Sequence edits in a nanobody designed against a putative MerR family transcriptional regulator

Target, a putative MerR family transcriptional regulator: MANRDGAGRRLYAISVVAELVGTGQQNIRLYERRGLLTPERTDGGTRQYSESDLAVLRRIAELLDEGLNLAGVAKVLELEMDNARLRRQLQRARGRGASPGDGGSPQDSARAGHNDGDRPAEPTSEDVGT

Starting nanobody, numbered sequentially along the chain: QVQLQESGGGLVQPGGSLRLSCAASGSTSFITQMGWYRQAPGKQRELVAAINMFGSARYADSVKGRFTISRDNAKNTVYLQMNSLKPEDTAVYYCTATDVELDVEYWGQGTQVTVSS

Predicted starting complex, target first:
């Protein structure tokens, strides 16, 4: 059911991802056609989904549930990615003089840690009580 | 309306390299995926590479390990770095872009790549 790539990362079949996210396989294929996903393929052409793909699918489902259409979903996803990238760039531009024990604050460390796929920490599982 | 402008094609020797560029202009706010197709004489058009707005890329088996797609979202530009070129890579290369709002795919006019000694 779940496979691993050459780096040991877990990969999922479409049926597994559909079940985990609670959306139909047709919709997942639609999202791919609309450019919101680019899953890897096996040598036989079968789609495989990474943990990153699963996170994107969960985010798509959340945004659709909030009333956006796919164009709105795409825009929000783009802005979230740009925000995370800009935050990393800002962190590099400030240098690393804010070491944990000197000049840095816990807020800076915590915010920097939340830029990569972990900002509002609870959106995925909370809605369905899992 | 989106216009796609390809550049970087040309004649190259086997084993050589080329870098294709494609800039999108116009109403580009909802472009999610950009990519490259190619069509050799007498053959059907085929996907070469595609990259979504997150930087995740997909490649045809025939080019994996030799070609690299990348994009600069700020410039609405996609690139195709083509290394270790072979005569069978000779084709017209077309840039594409997917608009998620209108559910359409835009196509450039194509740029010729010829790999020949």
């Amino acid at each position: 059911m779940a496979n691993r790539d050459g780096a040991g990362r877990r990969l999922y079949a479409i049926s597994v991802v559909a079940e985990l996210v609670g959306t139909g396989q047709q919709n997942i294929r639609l999202y791919e056609r609309r450019g919101l996903l680019t899953p890897e393929r096996t040598d036989g052409g079968t789609r495989q989904y990474s943990e990153s793909d699963l996170a994107v699918l969960r985010r798509i489902a959340e945004l659709l549930d909030e009333g956006l259409n796919l164009a709105g979903v795409a825009k929000v996803l783009e802005l979230e990615m740009d925000n995370a990238r800009l935050r990393r760039q800002l962190q590099r531009a400030r240098g690393r003089g804010a070491s944990p024990g000197d000049g840095g604050s816990p807020q800076d460390s915590a915010r920097a840690g939340h830029n990569d796929g972990d900002r509002p920490a609870e959106p995925t599982s909370e809605d369905v009580g899992t | 309306q989106v216009q796609l402008q390809e550049s970087g094609g040309g004649l190259v020797q086997p084993g050589g390299s080329l870098r294709l560029s494609c800039a999108a202009s116009g109403s580009t706010s909802f472009i999610t995926q950009m990519g490259w197709y190619r069509q050799a004489p007498g053959k059907q058009r085929e996907l070469v590479a595609a990259i979504n707005m997150f930087g995740s890329a997909r490649y045809a088996d025939s080019v994996k390990g030799r070609f690299t797609i990348s994009r600069d979202n700020a410039k609405n530009t996609v690139y195709l770095q083509m290394n270790s070129l072979k005569p069978e890579d000779t084709a017209v290369y077309y840039c594409t872009a997917t608009d998620v709002e209108l559910d359409v795919e835009y196509w450039g006019q194509g740029t010729q790549v010829t790999v020949s000694s």

All structures and all effects of sequence changes described here are computed predictions, not measurements.

1. The first trial combines p.Asn52Glu and p.Val100Met, with the starting nanobody as the parent. In CDR2, Asn52 hydrogen-bonds to target Thr38, while Val100 in CDR3 rests against target Arg34, Leu70 and Ala71. The pair is strongly disfavored by the calculation. The variant has no reliable placement on the target. Both replacements are longer and may overfill their sites, although their effects cannot be separated.

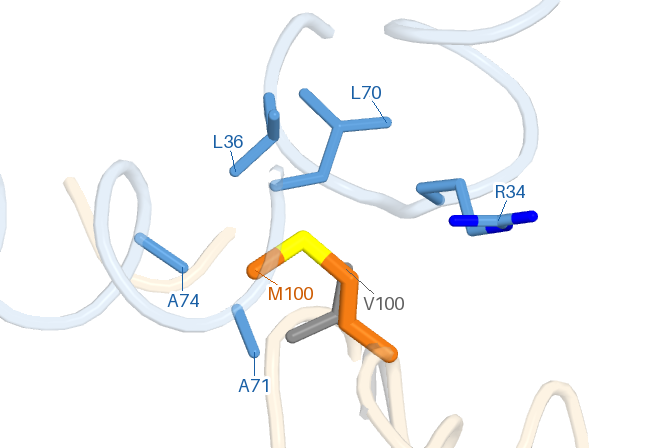
The p.Val100Met edit overlaid on the parent's pose, with the old side chain in gray, the new one in orange and target Arg34, Leu36, Leu70, Ala71 and Ala74 in blue. Dashes in these pictures mark polar contacts in a single prediction; the text counts only contacts that most of the models share.

2. The edits p.Met53Arg and p.Thr98Ile replace a CDR2 methionine lying against target Ala74, Leu77 and Glu78 and a CDR3 threonine touching target Arg34. Predicted binding is reduced. Arg53 forms a salt bridge with target Glu78 but leaves Ala74 and Leu77, and binder Phe54 trades target Val56 for Glu78. Ile98 still touches target Arg34, to which the binder's Val100 backbone now hydrogen-bonds. The new polar contacts may not repay the lost nonpolar ones.

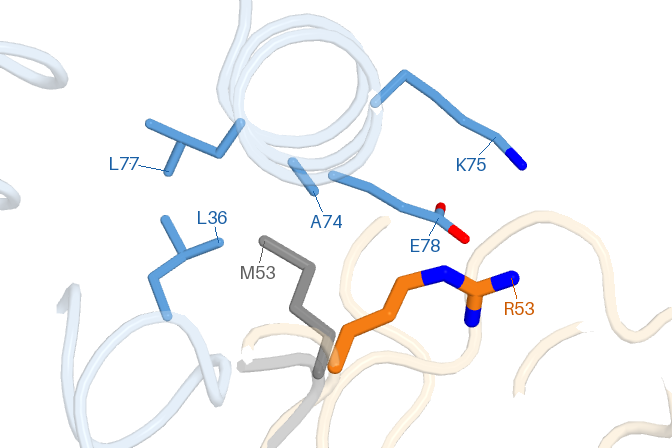
The p.Met53Arg edit with target Leu36, Ala74, Lys75, Leu77 and Glu78.

3. This trial pairs p.Ser29Arg with p.Asp103Tyr. The backbone of Ser29 in CDR1 hydrogen-bonds to target Lys75, and Asp103 in CDR3 lies against target Arg34 in a salt bridge. The variant underperforms in silico. Arg29 preserves the backbone bond, while Tyr103 keeps the contact without the charge pairing. That loss need not be the cause, since added bulk at either position could also be responsible.

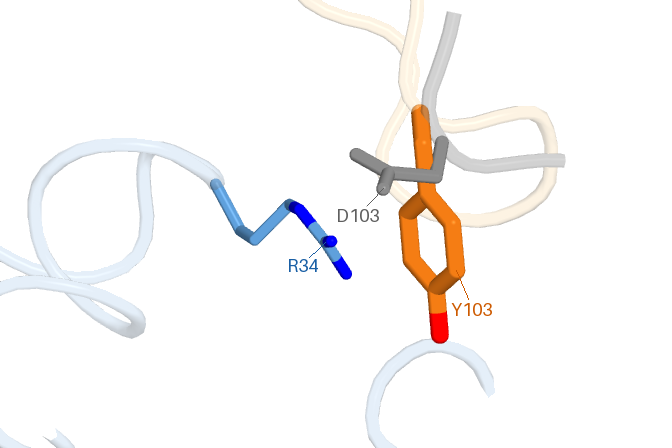
The p.Asp103Tyr edit beside target Arg34.

4. Two CDR2 residues change in p.Asn52Arg and p.Arg58Gly. Asn52 bonds to target Thr38, and Arg58 forms a salt bridge with target Glu32 while lying near the like charge of target Arg41. The modelled interface deteriorates sharply, leaving no dependable pose. Arginine is plausibly too long for position 52, and glycine cannot supply the salt bridge, so either edit could contribute.

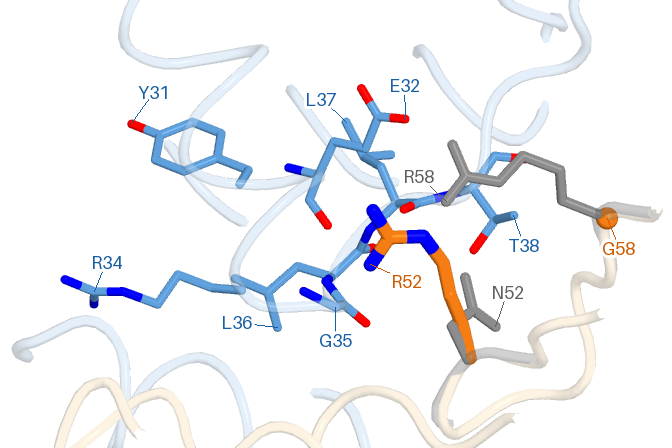
The p.Asn52Arg and p.Arg58Gly edits with target residues including Glu32, Arg34, Gly35 and Thr38.

5. The edits p.Phe30Leu and p.Phe54Tyr alter two aromatic residues. Phe30 in CDR1 covers target Ala71 and Lys75, and Phe54 in CDR2 sits among target Val56, Leu77 and Met81. Together the edits are predicted to weaken binding greatly. The binder's placement becomes uncertain. Tyrosine may push a hydroxyl into a hydrophobic patch, where shedding water is costly, while leucine offers less surface than the ring it replaces.

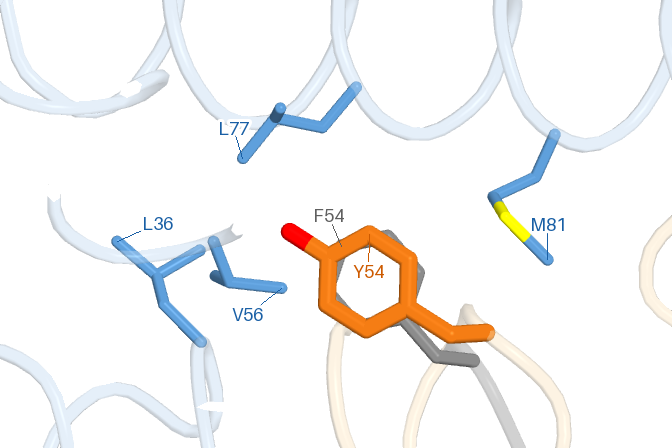
The p.Phe54Tyr edit with target Leu36, Val56, Leu77 and Met81.

6. The single edit p.Leu102Glu puts a charge on a CDR3 residue that has no persistent contact with the target. Predicted binding is essentially unchanged, and the parent is kept. Glu102 likewise finds no steady partner, which suggests that this side chain contributes little to the interface.

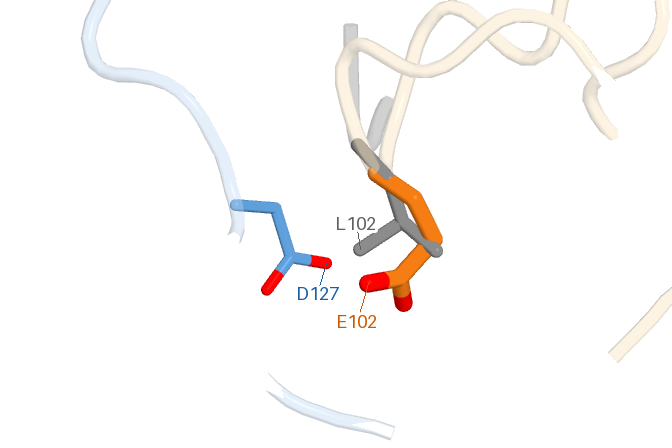
The p.Leu102Glu edit with target Asp127, the parent overlaid on the variant's pose.

7. In p.Thr32Ser, a methyl group is removed from a CDR1 residue that hydrogen-bonds to the backbone of target Arg34 and rests on Gly35. The edit is disfavored by the calculation. No trustworthy pose emerges, even though serine retains a hydroxyl. The methyl group probably helps to fill the space beside the target loop or to hold the hydroxyl in its bonding orientation.

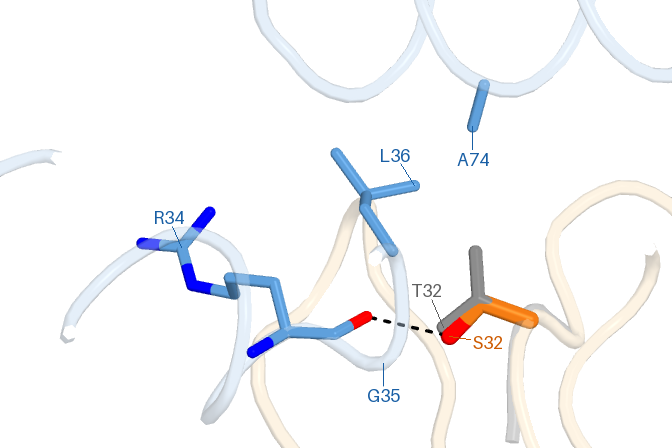
The p.Thr32Ser edit with target Arg34, Gly35, Leu36 and Ala74.

8. Here p.Ala57Thr accompanies p.Asp103Pro. Ala57 in CDR2 only grazes target Thr38, whereas Asp103 holds its salt bridge with target Arg34. The modelled interface improves, and this variant becomes the parent. Thr57 remains peripheral, and Pro103 merely brushes Arg34, so the salt bridge is dispensable in this setting. Binder Val100 exchanges its packing against Arg34 for a backbone hydrogen bond and now also reaches target Leu36 and Ala74. Proline may restrain CDR3 in a shape that seats Val100 better, but neither edit is tested alone.

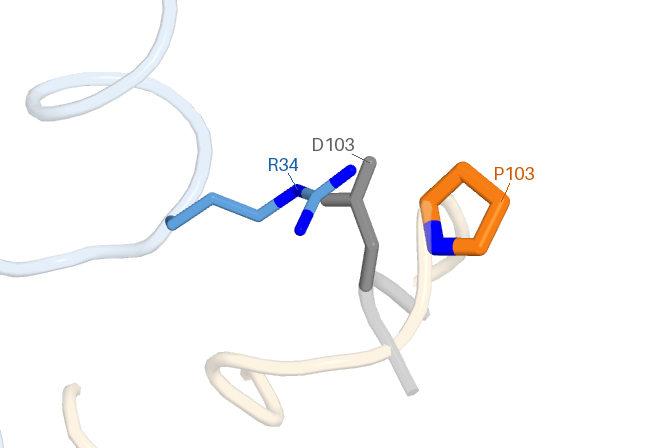
The p.Asp103Pro edit with target Arg34, the earlier binder overlaid on the variant's pose.

9. The edit p.Asn52Asp converts the amide that bonds to target Thr38 into a carboxylate. The calculation is largely indifferent, and the parent keeps Asn52. Asp52 maintains the hydrogen bond, probably because it has nearly the same length and shape as asparagine and can also act as an acceptor.

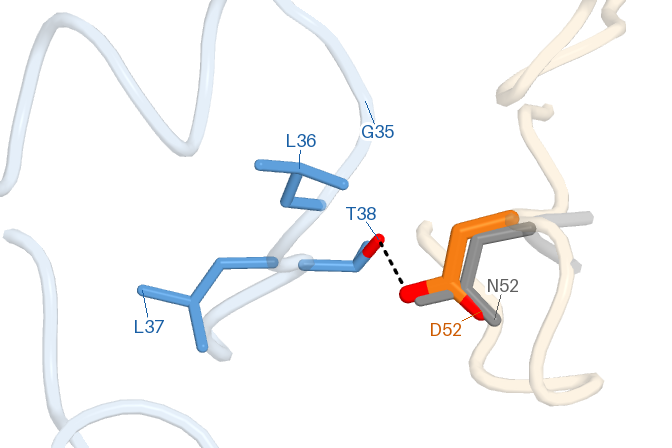
The p.Asn52Asp edit with target Gly35, Leu36, Leu37 and Thr38.

10. This trial joins p.Met53Ile to p.Pro103Phe. Met53 lies along target Ala74, Leu77 and Glu78, and Pro103 makes only glancing contact with target Arg34. Predicted binding is greatly reduced, and the binder cannot be placed with confidence. Isoleucine branches close to the backbone and may fit the target helix less well than flexible methionine. Replacing proline could also release a useful restraint on CDR3.

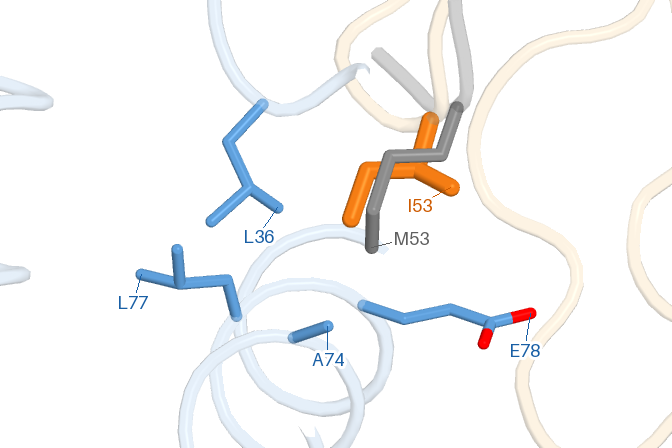
The p.Met53Ile edit with target Leu36, Ala74, Leu77 and Glu78.

11. With p.Asn52Thr, the binder's hydrogen-bonding partner for target Thr38 becomes a shorter, branched polar residue. The variant underperforms severely in silico. Thr52 only skims target Gly35, Leu37 and Thr38, the hydrogen bond disappears, and binder Met53 loses contact with target Leu77. Polarity alone thus seems insufficient: position 52 apparently needs a particular reach, which may also help to position its hydrophobic neighbor.

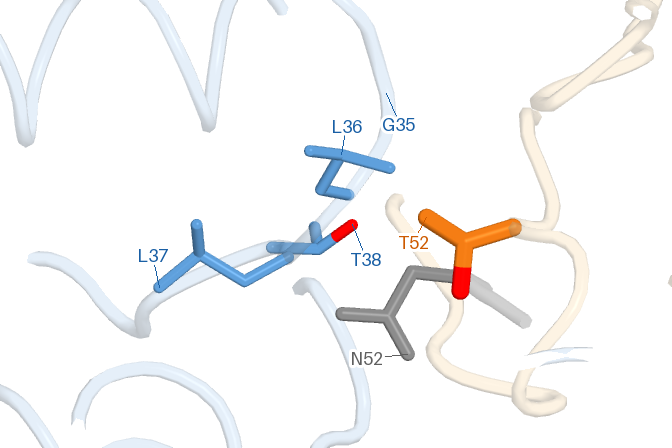
The p.Asn52Thr edit beside target residues Gly35 to Thr38.

12. The edits p.Phe30Asp and p.Val100Tyr act on adjoining parts of the interface. Phe30 contacts target Ala71 and Lys75, while Val100 nestles among target Leu36, Leu70, Ala71 and Ala74 and bonds through its backbone to Arg34. The combination is heavily disfavored by the calculation. Without a reliable pose the cause is uncertain, but aspartate removes a broad nonpolar surface, and tyrosine may be too large for the valine's site.

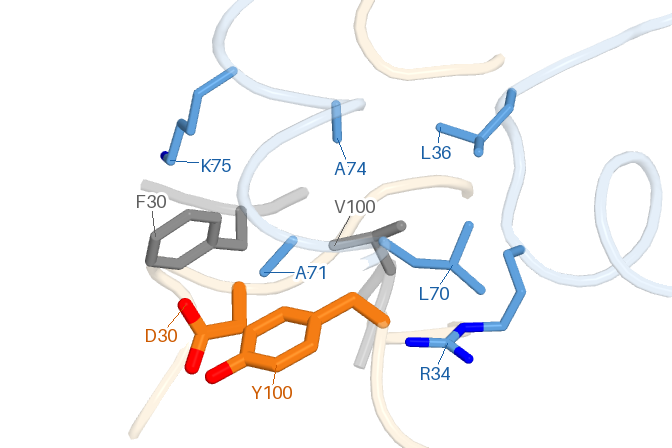
The p.Val100Tyr and p.Phe30Asp edits with target Arg34, Leu36, Leu70, Ala71, Ala74 and Lys75.

13. Two side chains are shortened by p.Asn52Ala and p.Glu101Asp. Asn52 bonds to target Thr38, and Glu101 in CDR3 leans on target Ala71. The edits are predicted to weaken binding markedly, and no pose is well supported. Alanine cannot make the side-chain hydrogen bond, which would fit the result with threonine, although the shorter reach of Asp101 may add to the loss.

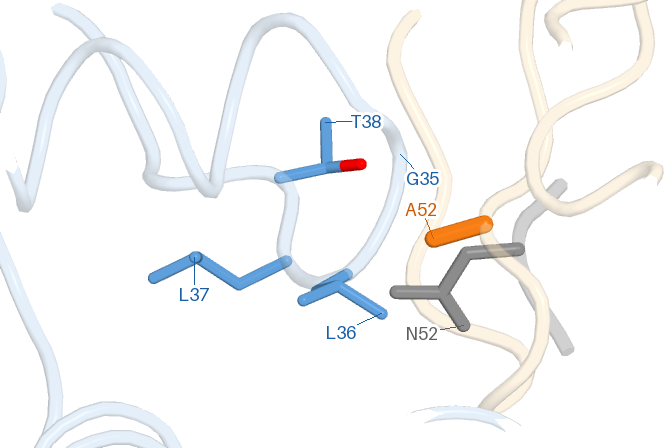
The p.Asn52Ala edit with target Gly35, Leu36, Leu37 and Thr38.

14. In this trial p.Phe30Glu comes with p.Ser56Asn. Phe30 lies over target Ala71 and Lys75, while Ser56 in CDR2 lightly touches target Thr38. The modelled interface deteriorates greatly. New contacts cannot be assigned reliably. Glutamate could in principle pair with target Lys75, but the site may instead prefer a ring against the hydrocarbon part of that lysine. An effect of Asn56 cannot be excluded.

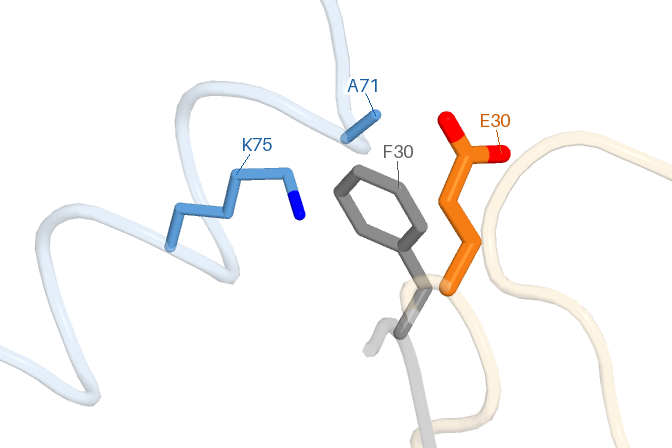
The p.Phe30Glu edit with target Ala71 and Lys75.

15. The pair p.Phe30Met and p.Val100Lys replaces the ring on target Ala71 and Lys75 and the valine among target Leu36, Leu70, Ala71 and Ala74. Predicted binding is sharply reduced, with no convincing placement of the binder. Burying a long, charged lysine among nonpolar residues is a likely cost, so this trial says little about whether methionine alone would serve at position 30.

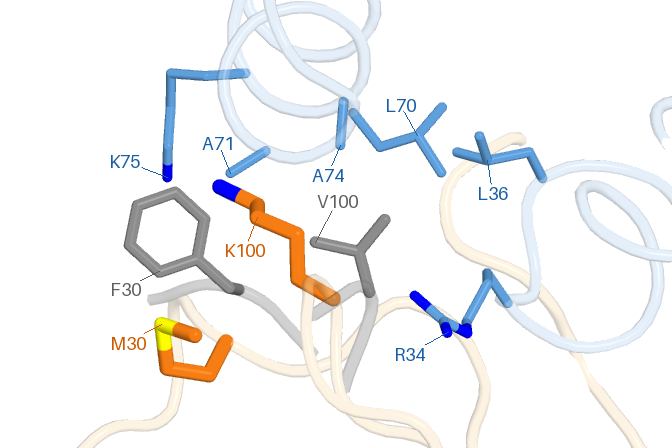
The p.Val100Lys and p.Phe30Met edits overlaid on the parent's pose, with target Arg34, Leu36, Leu70, Ala71, Ala74 and Lys75.

16. The edit p.Met53Arg now appears alone, replacing the methionine that contacts target Ala74, Leu77 and Glu78. It underperforms the parent in silico. Arg53 again forms a salt bridge with Glu78 and gives up Ala74 and Leu77, this time approaching the positive charge of target Lys75. Binder Asn52 switches its hydrogen bond from target Thr38 to the Gly35 backbone, binder Phe54 gains target Ala74 and Glu78, and binder Val100 loses Ala74. Nonpolar fit at position 53 appears to be worth more than an ion pair.

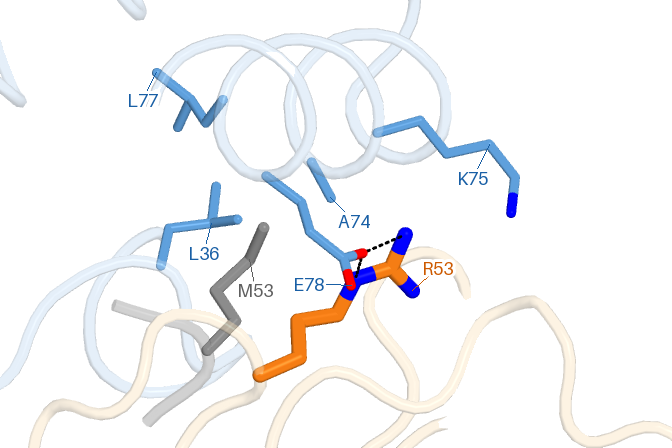
The p.Met53Arg edit among target Leu36, Ala74, Lys75, Leu77 and Glu78.

17. The edit p.Val104Phe enlarges a CDR3 residue with no lasting target contact. Predicted binding is improved, and the edit is carried forward into the parent. Phe104 has no steady partner on the target either, but the backbone of binder Leu102 gains a hydrogen bond to target Arg34. The benefit is therefore probably indirect, arising from the conformation of the loop.

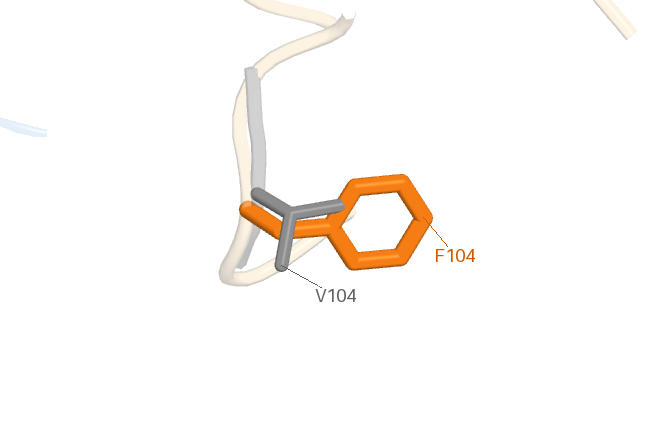
The p.Val104Phe edit, with no target residue near enough to be drawn.

18. This trial combines p.Asn52Asp, at the residue bonded to target Thr38, with p.Glu101Gln, at the residue resting on target Ala71. The pair is favored by the calculation, and both edits are kept. The pose shifts, Asp52 bonds to both the backbone and the side chain of Thr38, and Gln101 stays on Ala71. Fuller hydrogen bonding may explain the gain. However, p.Asn52Asp alone is about neutral in an earlier parent, so removing the charge at position 101, or the presence of Phe104, may also matter.

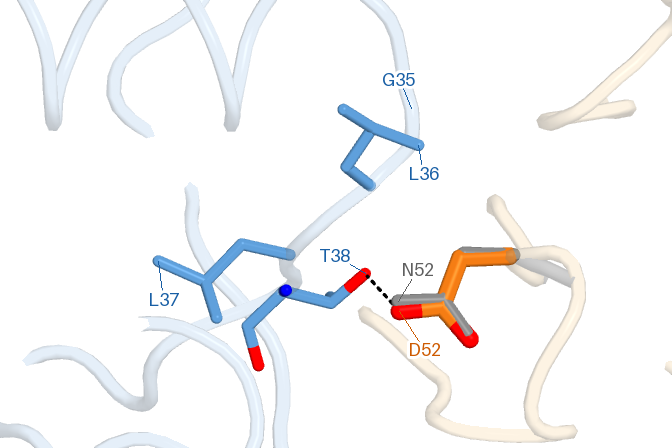
The p.Asn52Asp edit with target Gly35 to Thr38, the earlier binder overlaid on the variant's pose.

The best design carries p.Asn52Asp, p.Ala57Thr, p.Glu101Gln, p.Asp103Pro and p.Val104Phe. It far outperforms the starting nanobody in silico, and its interface is predicted with confidence.

Its sequence is: QVQLQESGGGLVQPGGSLRLSCAASGSTSFITQMGWYRQAPGKQRELVAAIDMFGSTRYADSVKGRFTISRDNAKNTVYLQMNSLKPEDTAVYYCTATDVQLPFEYWGQGTQVTVSS

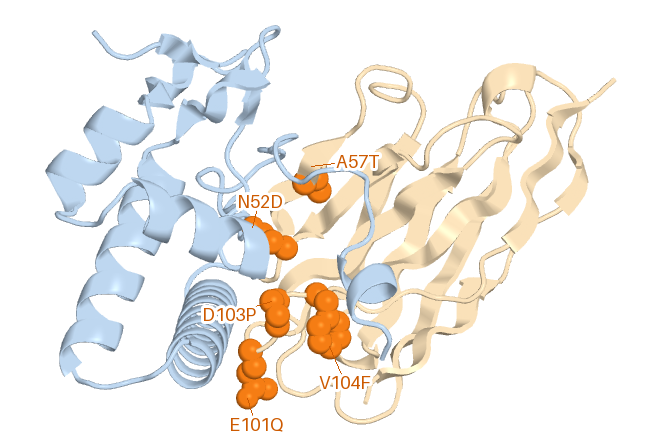
The whole final complex, with the target in pale blue, the binder in pale orange and the side chains that differ from the start as orange spheres.

Against this target, the predictions favor nonpolar side chains on the helical surface. Binder Phe30 covers target Ala71 and Lys75, binder Met53 lies on target Leu77 and Glu78, binder Phe54 meets target Val56, Leu77 and Met81, and the compact binder Val100 fits among target Leu36, Leu70, Ala71 and Ala74. Every variant altering one of these positions is disfavored, which argues against adding charge, polarity or bulk there, although only p.Met53Arg is tested alone.

Around the target loop, the predictions favor precisely sized polar groups: threonine rather than serine at binder position 32, and aspartate or asparagine at position 52 to reach target Thr38. Threonine at 52 is strongly disfavored, as are paired edits placing alanine, glutamate or arginine there. Binder Arg58 retains its salt bridge with target Glu32, although its separate value is untested. In CDR3, the favored designs engage target Arg34 through the backbones of binder Val100 and Leu102, with Pro103 and Phe104 probably shaping the loop. Overall, the calculation favors keeping the hydrophobic contacts intact and refining the hydrogen bonds around them over trading those contacts for new charge pairs.